The target is a bacterial DUF1540 domain-containing protein.

Target sequence: MDKPMVKIASCNVTDCSYNKHNSCHTMAITVGGPGDTCPNCDTYMHSNQKGGVMDVQGGIGACKVENCSYNQSLECTAQSVDVGVHESHPDCFTYKPK

Starting nanobody, numbered sequentially rather than by an antibody scheme: QVQLVESGGGSAQPGGSLRLSCAVSGSIGDVNNLGWFRQAPGKQRELVARIIEAYDIINYADSVKGRFTISRDNGWNTVYLQSNSLKPEDSAVYYCNVVLDSYDGTYNERYWGQGTQVTVSS

Predicted complex (target, then binder):
């Protein structure tokens, strides 16, 4: 592992099946989706099942938000990322428009 | 170098109030978000309240909504947490946190204070 995955430092989307104690416990998320103009967490899941792995801190797998200053080659270059609720959906708050 | 110094912690009775302050010094760049986290013994650190600059919104943990208020001064030099209607479960070390963007948005940095203890007697 030459370059560590960018980690999600905090996430207050507490109804997500992967969230426990303001931490994301899925391996990686995707930010942005087809047709989206918002930097949404595309991995958000609300389910009857709790998911994830308790000893995992989730990271950014891919970023589709091309106008973000932290997006280089569709990968995130930030040191860490914060996720939270904006207008009733989970967004990457680290997003910074060019 | 940015430094964060918390103050205003201490002991309170149930139903009481404390006002926490976080003095931010050093070269303050473009603020992405800032706020307060807390950690009780044997528990994971959790968000209490934060201000998201780009969205002009405030996030509160469900457990403190309506009781705690985050604010800041005009120069981003001090961040406050007004903690009202305190309960024993609010006892924790409270940490100030600031996330700064570089001016060109090519990297970010996260800073933590040393923490201030809040103890609410039962």
């Amino acid at each position: 592992m030459d370059k560590p995955m960018v980690k999600i430092a905090s996430c207050n989307v507490t109804d997500c099946s992967y969230n426990k104690h303001n931490s994301c416990h899925t391996m990686a998320i995707t930010v942005g989706g087809p047709g989206d103009t918002c930097p949404n967490c595309d991995t958000y899941m609300h389910s009857n099942q709790k998911g994830g792995v308790m000893d995992v801190q989730g990271g950014i797998g891919a970023c589709k938000v091309e106008n973000c200053s932290y997006n280089q080659s569709l990968e995130c270059t930030a040191q860490s990322v914060d996720v939270g609720v904006h207008e009733s959906h989970p967004d990457c708050f680290t997003y910074k428009p060019k | 170098q940015v430094q964060l110094v918390e103050s205003g912690g201490g002991s309170a009775q149930p139903g009481g109030s404390l006002r926490l302050s976080c003095a931010v010094s050093g070269s303050i760049g473009d603020v992405n978000n800032l706020g307060w986290f807390r950690q009780a013994p044997g528990k994971q650190r959790e968000l209490v309240a934060r201000i998201i600059e780009a969205y002009d919104i405030i996030n509160y943990a469900d457990s403190v909504k309506g009781r705690f208020t985050i604010s800041r001064d005009n120069g981003w030099n001090t961040v406050y947490l007004q903690s009202n209607s305190l309960k024993p479960e609010d006892s924790a070390v409270y940490y100030c946190n600031v996330v700064l963007d570089s001016y060109d948005g090519t990297y970010n940095e996260r800073y933590w204070g040393q923490g201030t203890q809040v103890t609410v007697s039962s």

All structures and binding effects described here were computed, not measured.

The first step changed the binder by N59W/R110H, and what followed for predicted binding was severe impairment. The variant could not be placed reliably on the target. In the starting design, which remained the parent, N59 had rested against target N12, while R110 in CDR3 had hydrogen-bonded to target S80 and formed a salt bridge with D82. A shorter, mostly neutral histidine probably could not replace that bridge, though the bulky tryptophan may also have interfered.

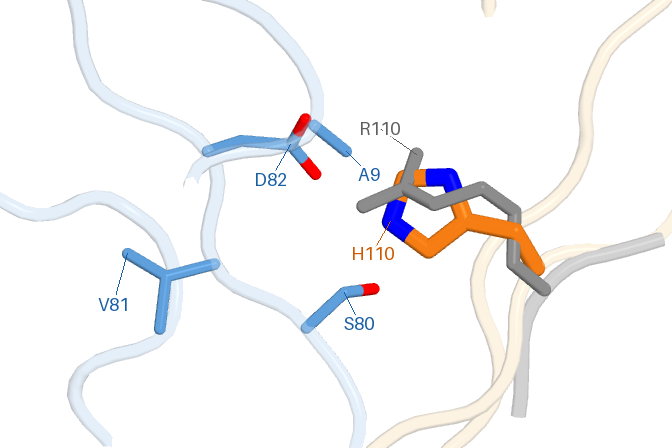
R110H is laid onto the parent's pose, with the old side chain gray, the new one orange, and target A9, S80, V81 and D82 blue. Only one of the repeated predictions is pictured each time, with dashes for its possible hydrogen bonds; the text goes by what most predictions agree on, which may be fewer bonds.

Modeling suggested that, upon Y107I/E109D, the binder retained about the same affinity. Position 107 in CDR3 bonded to target Y70 through its backbone, so isoleucine could keep that bond while adding packing against target Q79. Either acid at 109 only grazed target Q79. The parent was kept.

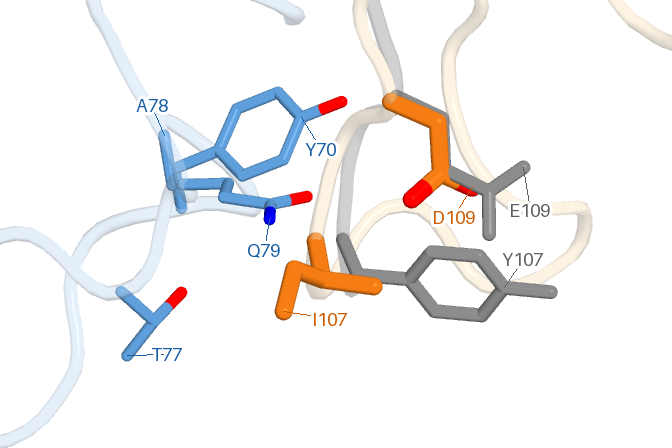
Y107I/E109D is shown with target Y70, T77, A78 and Q79.

For I52V/Y55F/Y107T, the predicted effect on binding was favorable, and this variant became the parent. In CDR2, V52 still lay against target F93. F55 gave up tyrosine's hydrogen bond to the target C92 backbone but touched a broader patch, made of P39, H86, D91, F93 and Y95. T107 added hydrogen bonds to the backbone of target T77 and Q79, as suits a short hydroxyl side chain beside a loop. Either region could have supplied the gain.

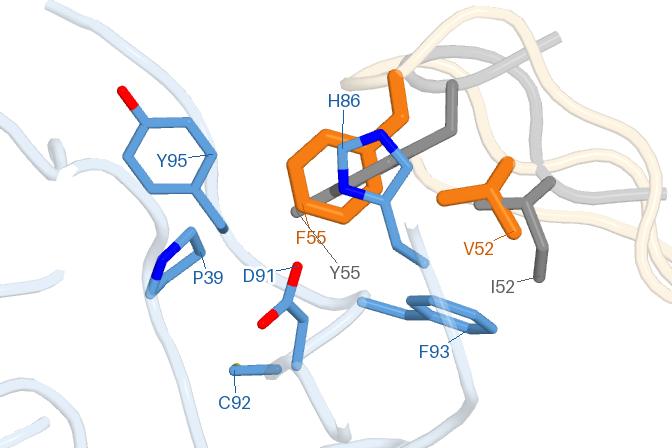
Y55F and I52V are shown with target residues including H86, F93 and Y95.

With R50L/T107I/N108K, the prediction was that binding would be badly compromised. Leucine removed the hydrogen bond to target S10 and the salt bridge with D82 that R50 had supplied from CDR2. I107 lost threonine's bonds to the target backbone, although K108 still packed against target Y70 and A78. The loss of polar anchors was the likely cause, and the changes were dropped.

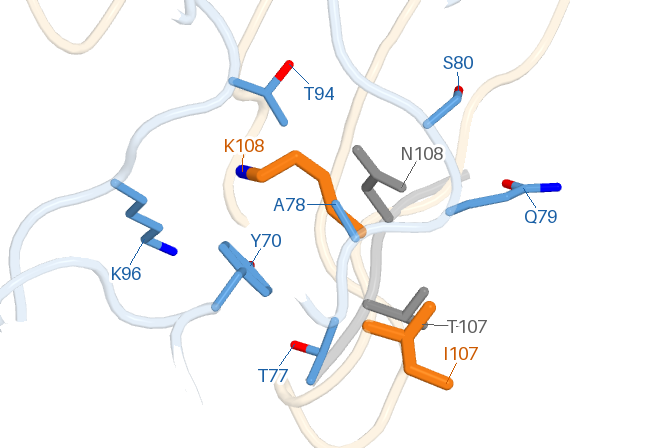
N108K and T107I are shown with target residues including Y70, T77, A78 and Q79.

Honestly, the N59S mutant looked like a wash in the model. Serine reproduced what this CDR2 asparagine did in the parent, hydrogen-bonding to target N12 and touching F93. Either small polar residue apparently served, and N59 stayed.

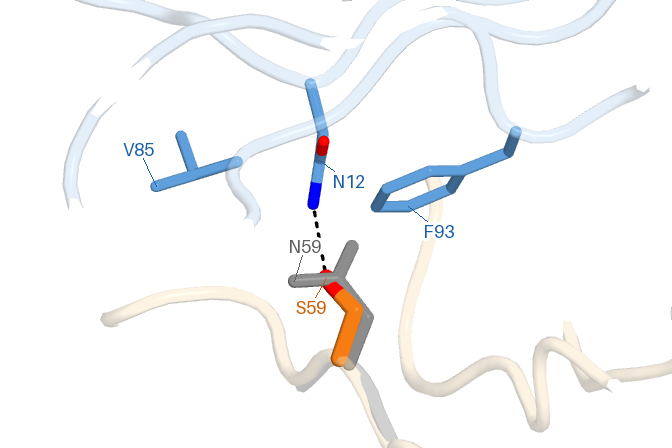
N59S is shown with target N12, V85 and F93.

Should the binder carry N33K/F55I, its affinity was expected to fall sharply. No dependable complex emerged, and the parent stood. N33 in CDR1 had hydrogen-bonded to target D82, which binder R50 and R110 already engaged, so lysine may have crowded the site with positive charge. Isoleucine also removed the ring that had lain against target H86, F93 and Y95.

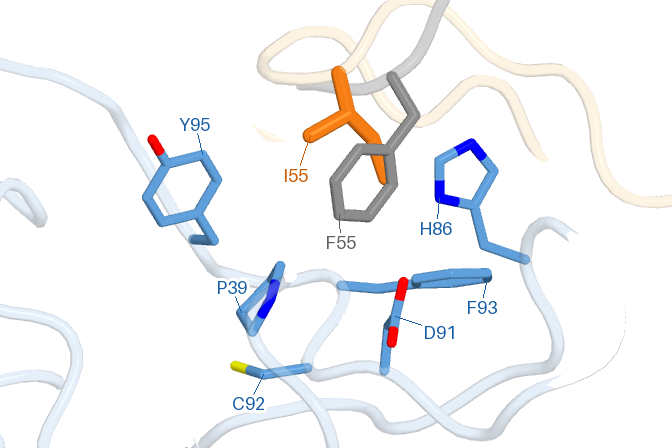
F55I is shown with target residues including P39, H86, F93 and Y95.

The next step changed the binder by N32L/N33A/E109Q, and predicted binding was impaired. L32 traded a hydrogen bond to the target T94 backbone for packing against Y70 and K96, while A33 could not bond to target D82. Q109 gained hydrogen bonds to target Y70, Q79 and S80, but these seemingly did not offset the losses in CDR1. None of the changes was kept.

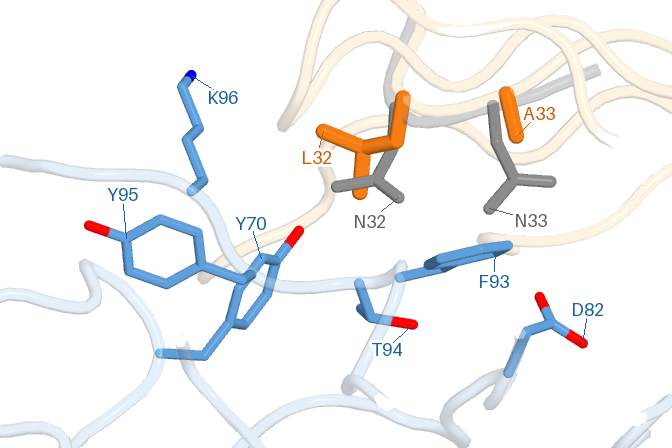
N32L and N33A are shown with target residues including Y70, D82, T94 and K96.

Modeling suggested that, upon F55L/N108S, the binder lost affinity, so the parent remained. L55 still met target H86, F93 and Y95 but no longer reached P39 or D91. S108 kept its packing against target Y70 and A78 and its bond to the Q79 backbone, but lost the one to S80. Leucine may have fitted the ring-rich patch less well than a flat aromatic did, though serine's share could not be separated.

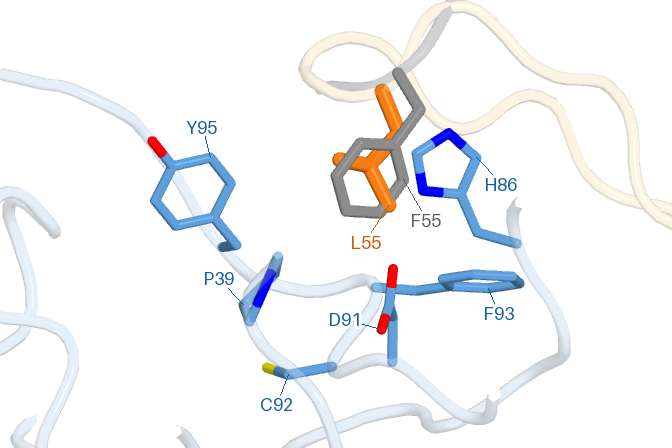
F55L is shown with target P39, H86, D91, C92, F93 and Y95.

The computed effect of N108T on binding was favorable, and the change was carried forward. Threonine packed against target Y70 and A78 and bonded to the Q79 backbone, while binder R110 gained a backbone hydrogen bond to target Q79. The bond from position 108 to target S80 disappeared and so seemed dispensable. Serine had made the same contacts, which therefore did not fully explain the gain. Threonine's branched side chain may have fitted more snugly or steadied CDR3.

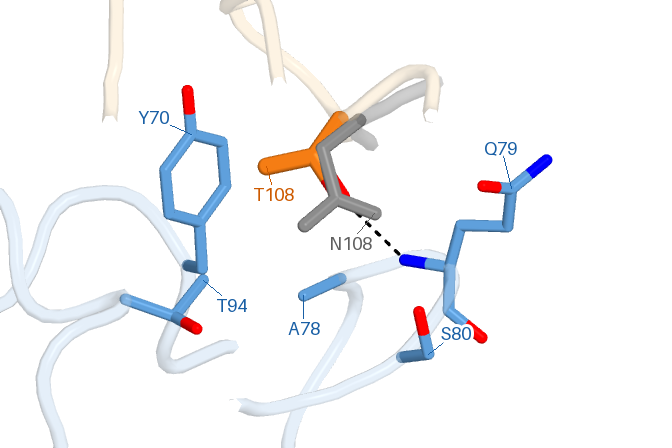
N108T is shown with target Y70, A78, Q79, S80 and T94.

If D30N/G105R were made, the model indicated, binding would be essentially untouched. Binder D30 had only brushed target K96, and N30 made no lasting contact. R105 packed against that same lysine, but bringing like charges together may have cancelled any benefit. The parent was retained.

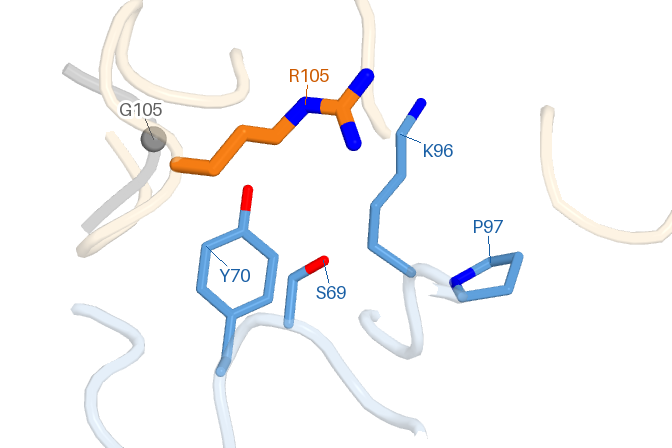
G105R is shown with target S69, Y70, K96 and P97.

The L34M/E109Y mutant looked like an improvement in the prediction and became the parent. Its direct contacts did not explain why: position 34 had no stable target contact before or after, and 109 still only skimmed target Q79. Elsewhere, binder N59 gained a hydrogen bond to the target V85 backbone, binder Y60 a backbone bond to target N12, and binder R110 packing against target A9, while binder F55 left target D91. A small resettling of the interface was one possible explanation.

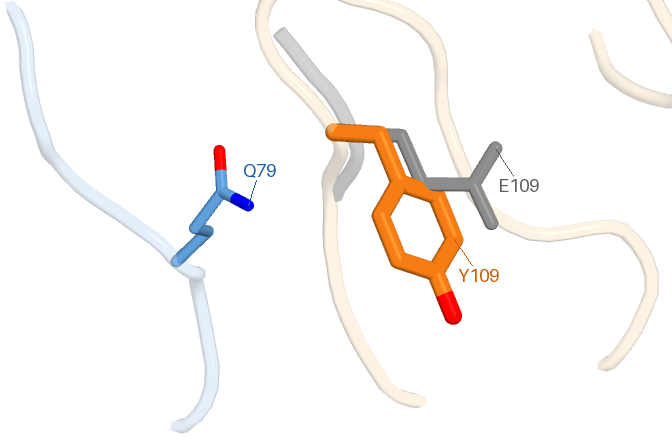
E109Y is shown with target Q79.

Were the binder to carry R50Q/T107L/T108Y, its affinity was predicted to drop steeply. The variant had no trustworthy bound arrangement and was set aside. Glutamine lacked the charge that R50 had paired with target D82, and leucine lacked the hydroxyl that T107 had offered the target backbone. Tyrosine at 108 may also have been too large for the space beside target Y70 and A78.

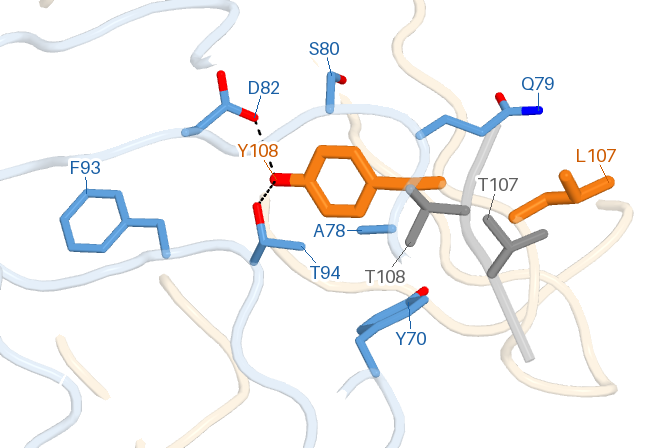
T108Y and T107L are shown with target residues including Y70, A78, Q79 and S80.

The binder was then changed by F55Y/R110F, and a large impairment of modelled binding followed. No convincing complex was found, and the parent stayed. Tyrosine at 55 had been compatible with the starting complex, so suspicion fell mainly on F110, which could replace neither arginine's hydrogen bond to target S80 nor its salt bridge with D82.

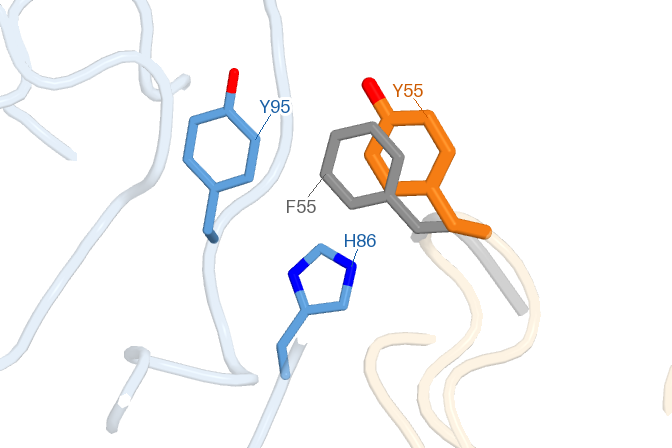
F55Y is laid onto the parent's pose beside target H86 and Y95.

Modeling suggested that, upon F55E, the binder lost much of its affinity. This single change left no reliable placement on the target and was discarded. Phenylalanine had packed against target H86 and Y95. Glutamate offered no ring, and shielding its charge from water against that patch would probably have been costly.

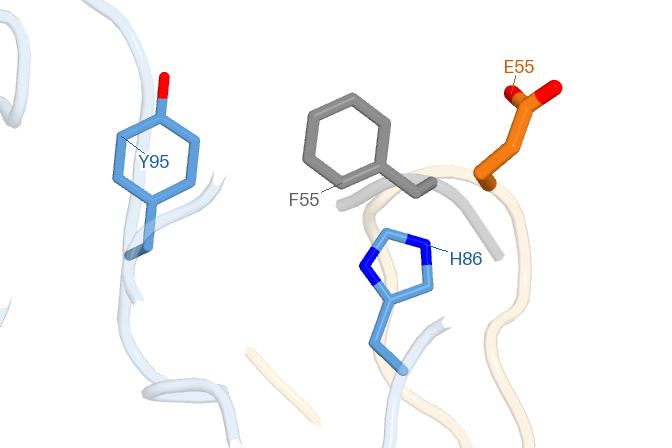
F55E is overlaid on the parent's pose with target H86 and Y95.

For Y109S, the predicted effect on binding was about null, and Y109 was retained. Serine, like tyrosine, made only glancing contact with target Q79. The earlier gain from L34M/E109Y therefore probably did not require the ring, and may have come from the methionine or from removing glutamate.

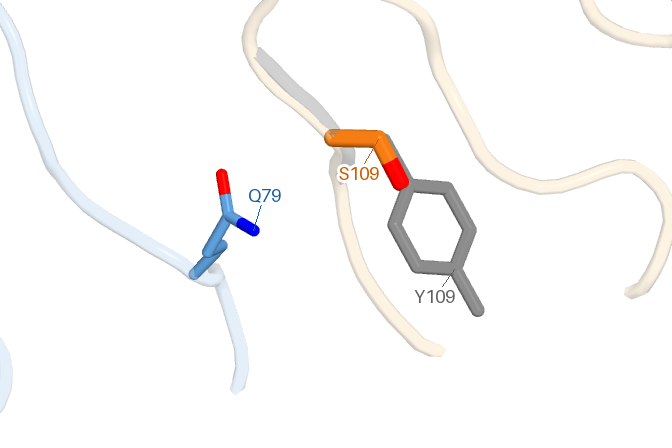
Y109S is shown with target Q79.

If N33Y/F55S were made, binding was expected to be severely compromised. The model could not settle on a complex, and the parent was kept. Tyrosine put a large ring where the compact N33 had bonded to target D82, while serine removed most of the surface that F55 had presented to target H86 and Y95. Either change might have been enough.

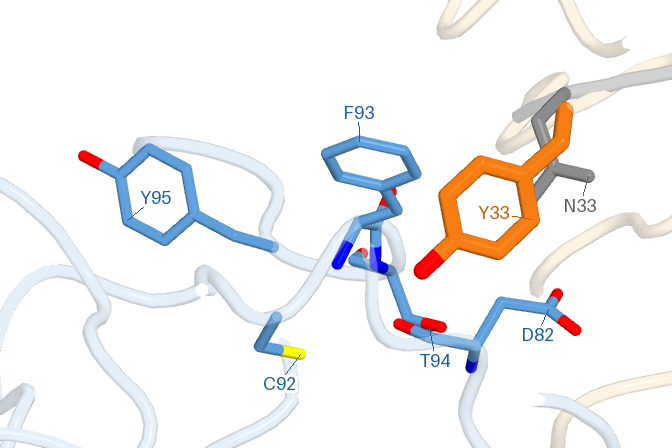
N33Y is laid onto the parent's pose near target residues including D82, F93 and T94.

Frankly, the V52G/T108S mutant looked like a setback in the model, and it was not adopted. G52 nearly lost touch with target F93, and S108 no longer packed against target A78. The hydrogen bonds from binder N33 to target D82 and from binder T107 to the target Q79 backbone also went. Trimming these small branched side chains may have loosened the fit around them.

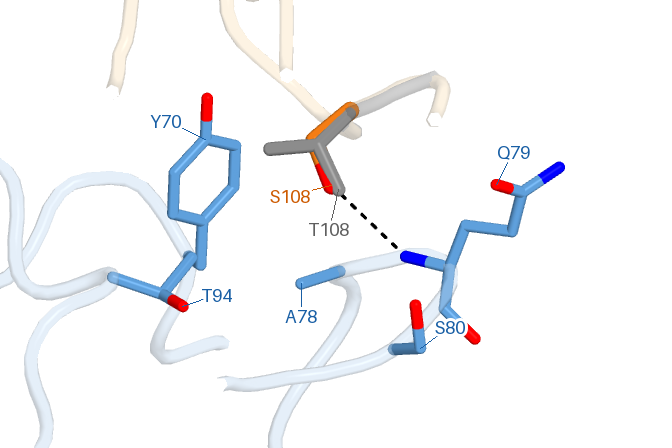
T108S is shown with target Y70, A78, Q79, S80 and T94.

Should the binder carry N32L/F55L/T108K, its affinity was predicted to fall a long way. L32 again gave up the bond to the target T94 backbone, L55 shifted from target H86 toward P39 and F93, and K108 held no steady contact. Binder N33 also lost target D82. A new salt bridge between binder D30 and target K96 apparently could not compensate, and the parent stood.

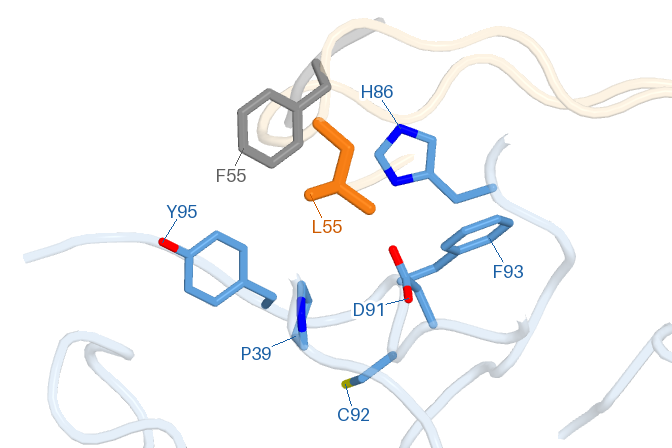
F55L is shown with target residues including P39, H86, F93 and Y95.

The best design overall carried L34M/I52V/Y55F/Y107T/N108T/E109Y. It had a confidently modelled interface and was predicted to bind far better than the starting nanobody.

Final sequence: QVQLVESGGGSAQPGGSLRLSCAVSGSIGDVNNMGWFRQAPGKQRELVARIVEAFDIINYADSVKGRFTISRDNGWNTVYLQSNSLKPEDSAVYYCNVVLDSYDGTTTYRYWGQGTQVTVSS

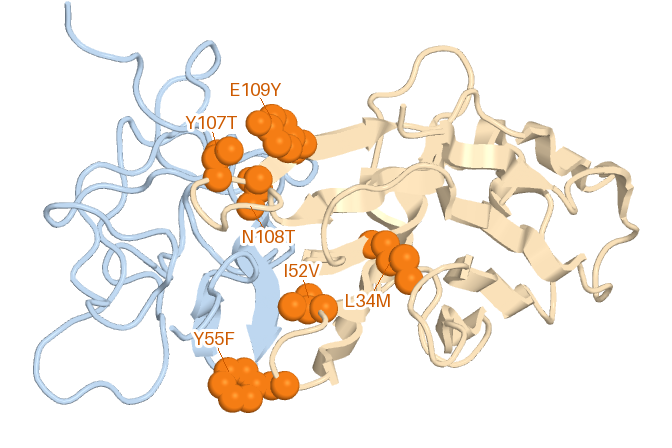
The whole final complex is shown with the target pale blue, the binder pale orange, and side chains that differ from the start as orange spheres.

The predictions favored a binder that surrounded target D82 with complementary polar groups: arginines at 50 and 110, which also bonded to target S10 and S80 respectively, and a compact asparagine at 33. Every variant that replaced one of these fared worse, though always alongside other changes. Against target H86, F93 and Y95, they favored nonpolar CDR2 side chains, with phenylalanine at 55 supported by V52 and I57. Along the target loop from T77 to Q79, they favored threonines at binder 107 and 108, small enough to sit close and bond to the backbone. Binder N32 similarly held the target T94 backbone, and D101 engaged target Y70 and K96.

Binder position 59 accepted asparagine or serine, and positions 30, 105 and 109 appeared tolerant. The predictions argued most directly against an acid at 55. From combined changes, they also cautioned against losing either arginine, stripping the polar groups from 32 and 33, shrinking 52 to glycine, giving up the ring at 55, or putting long or bulky side chains at 33 or 108.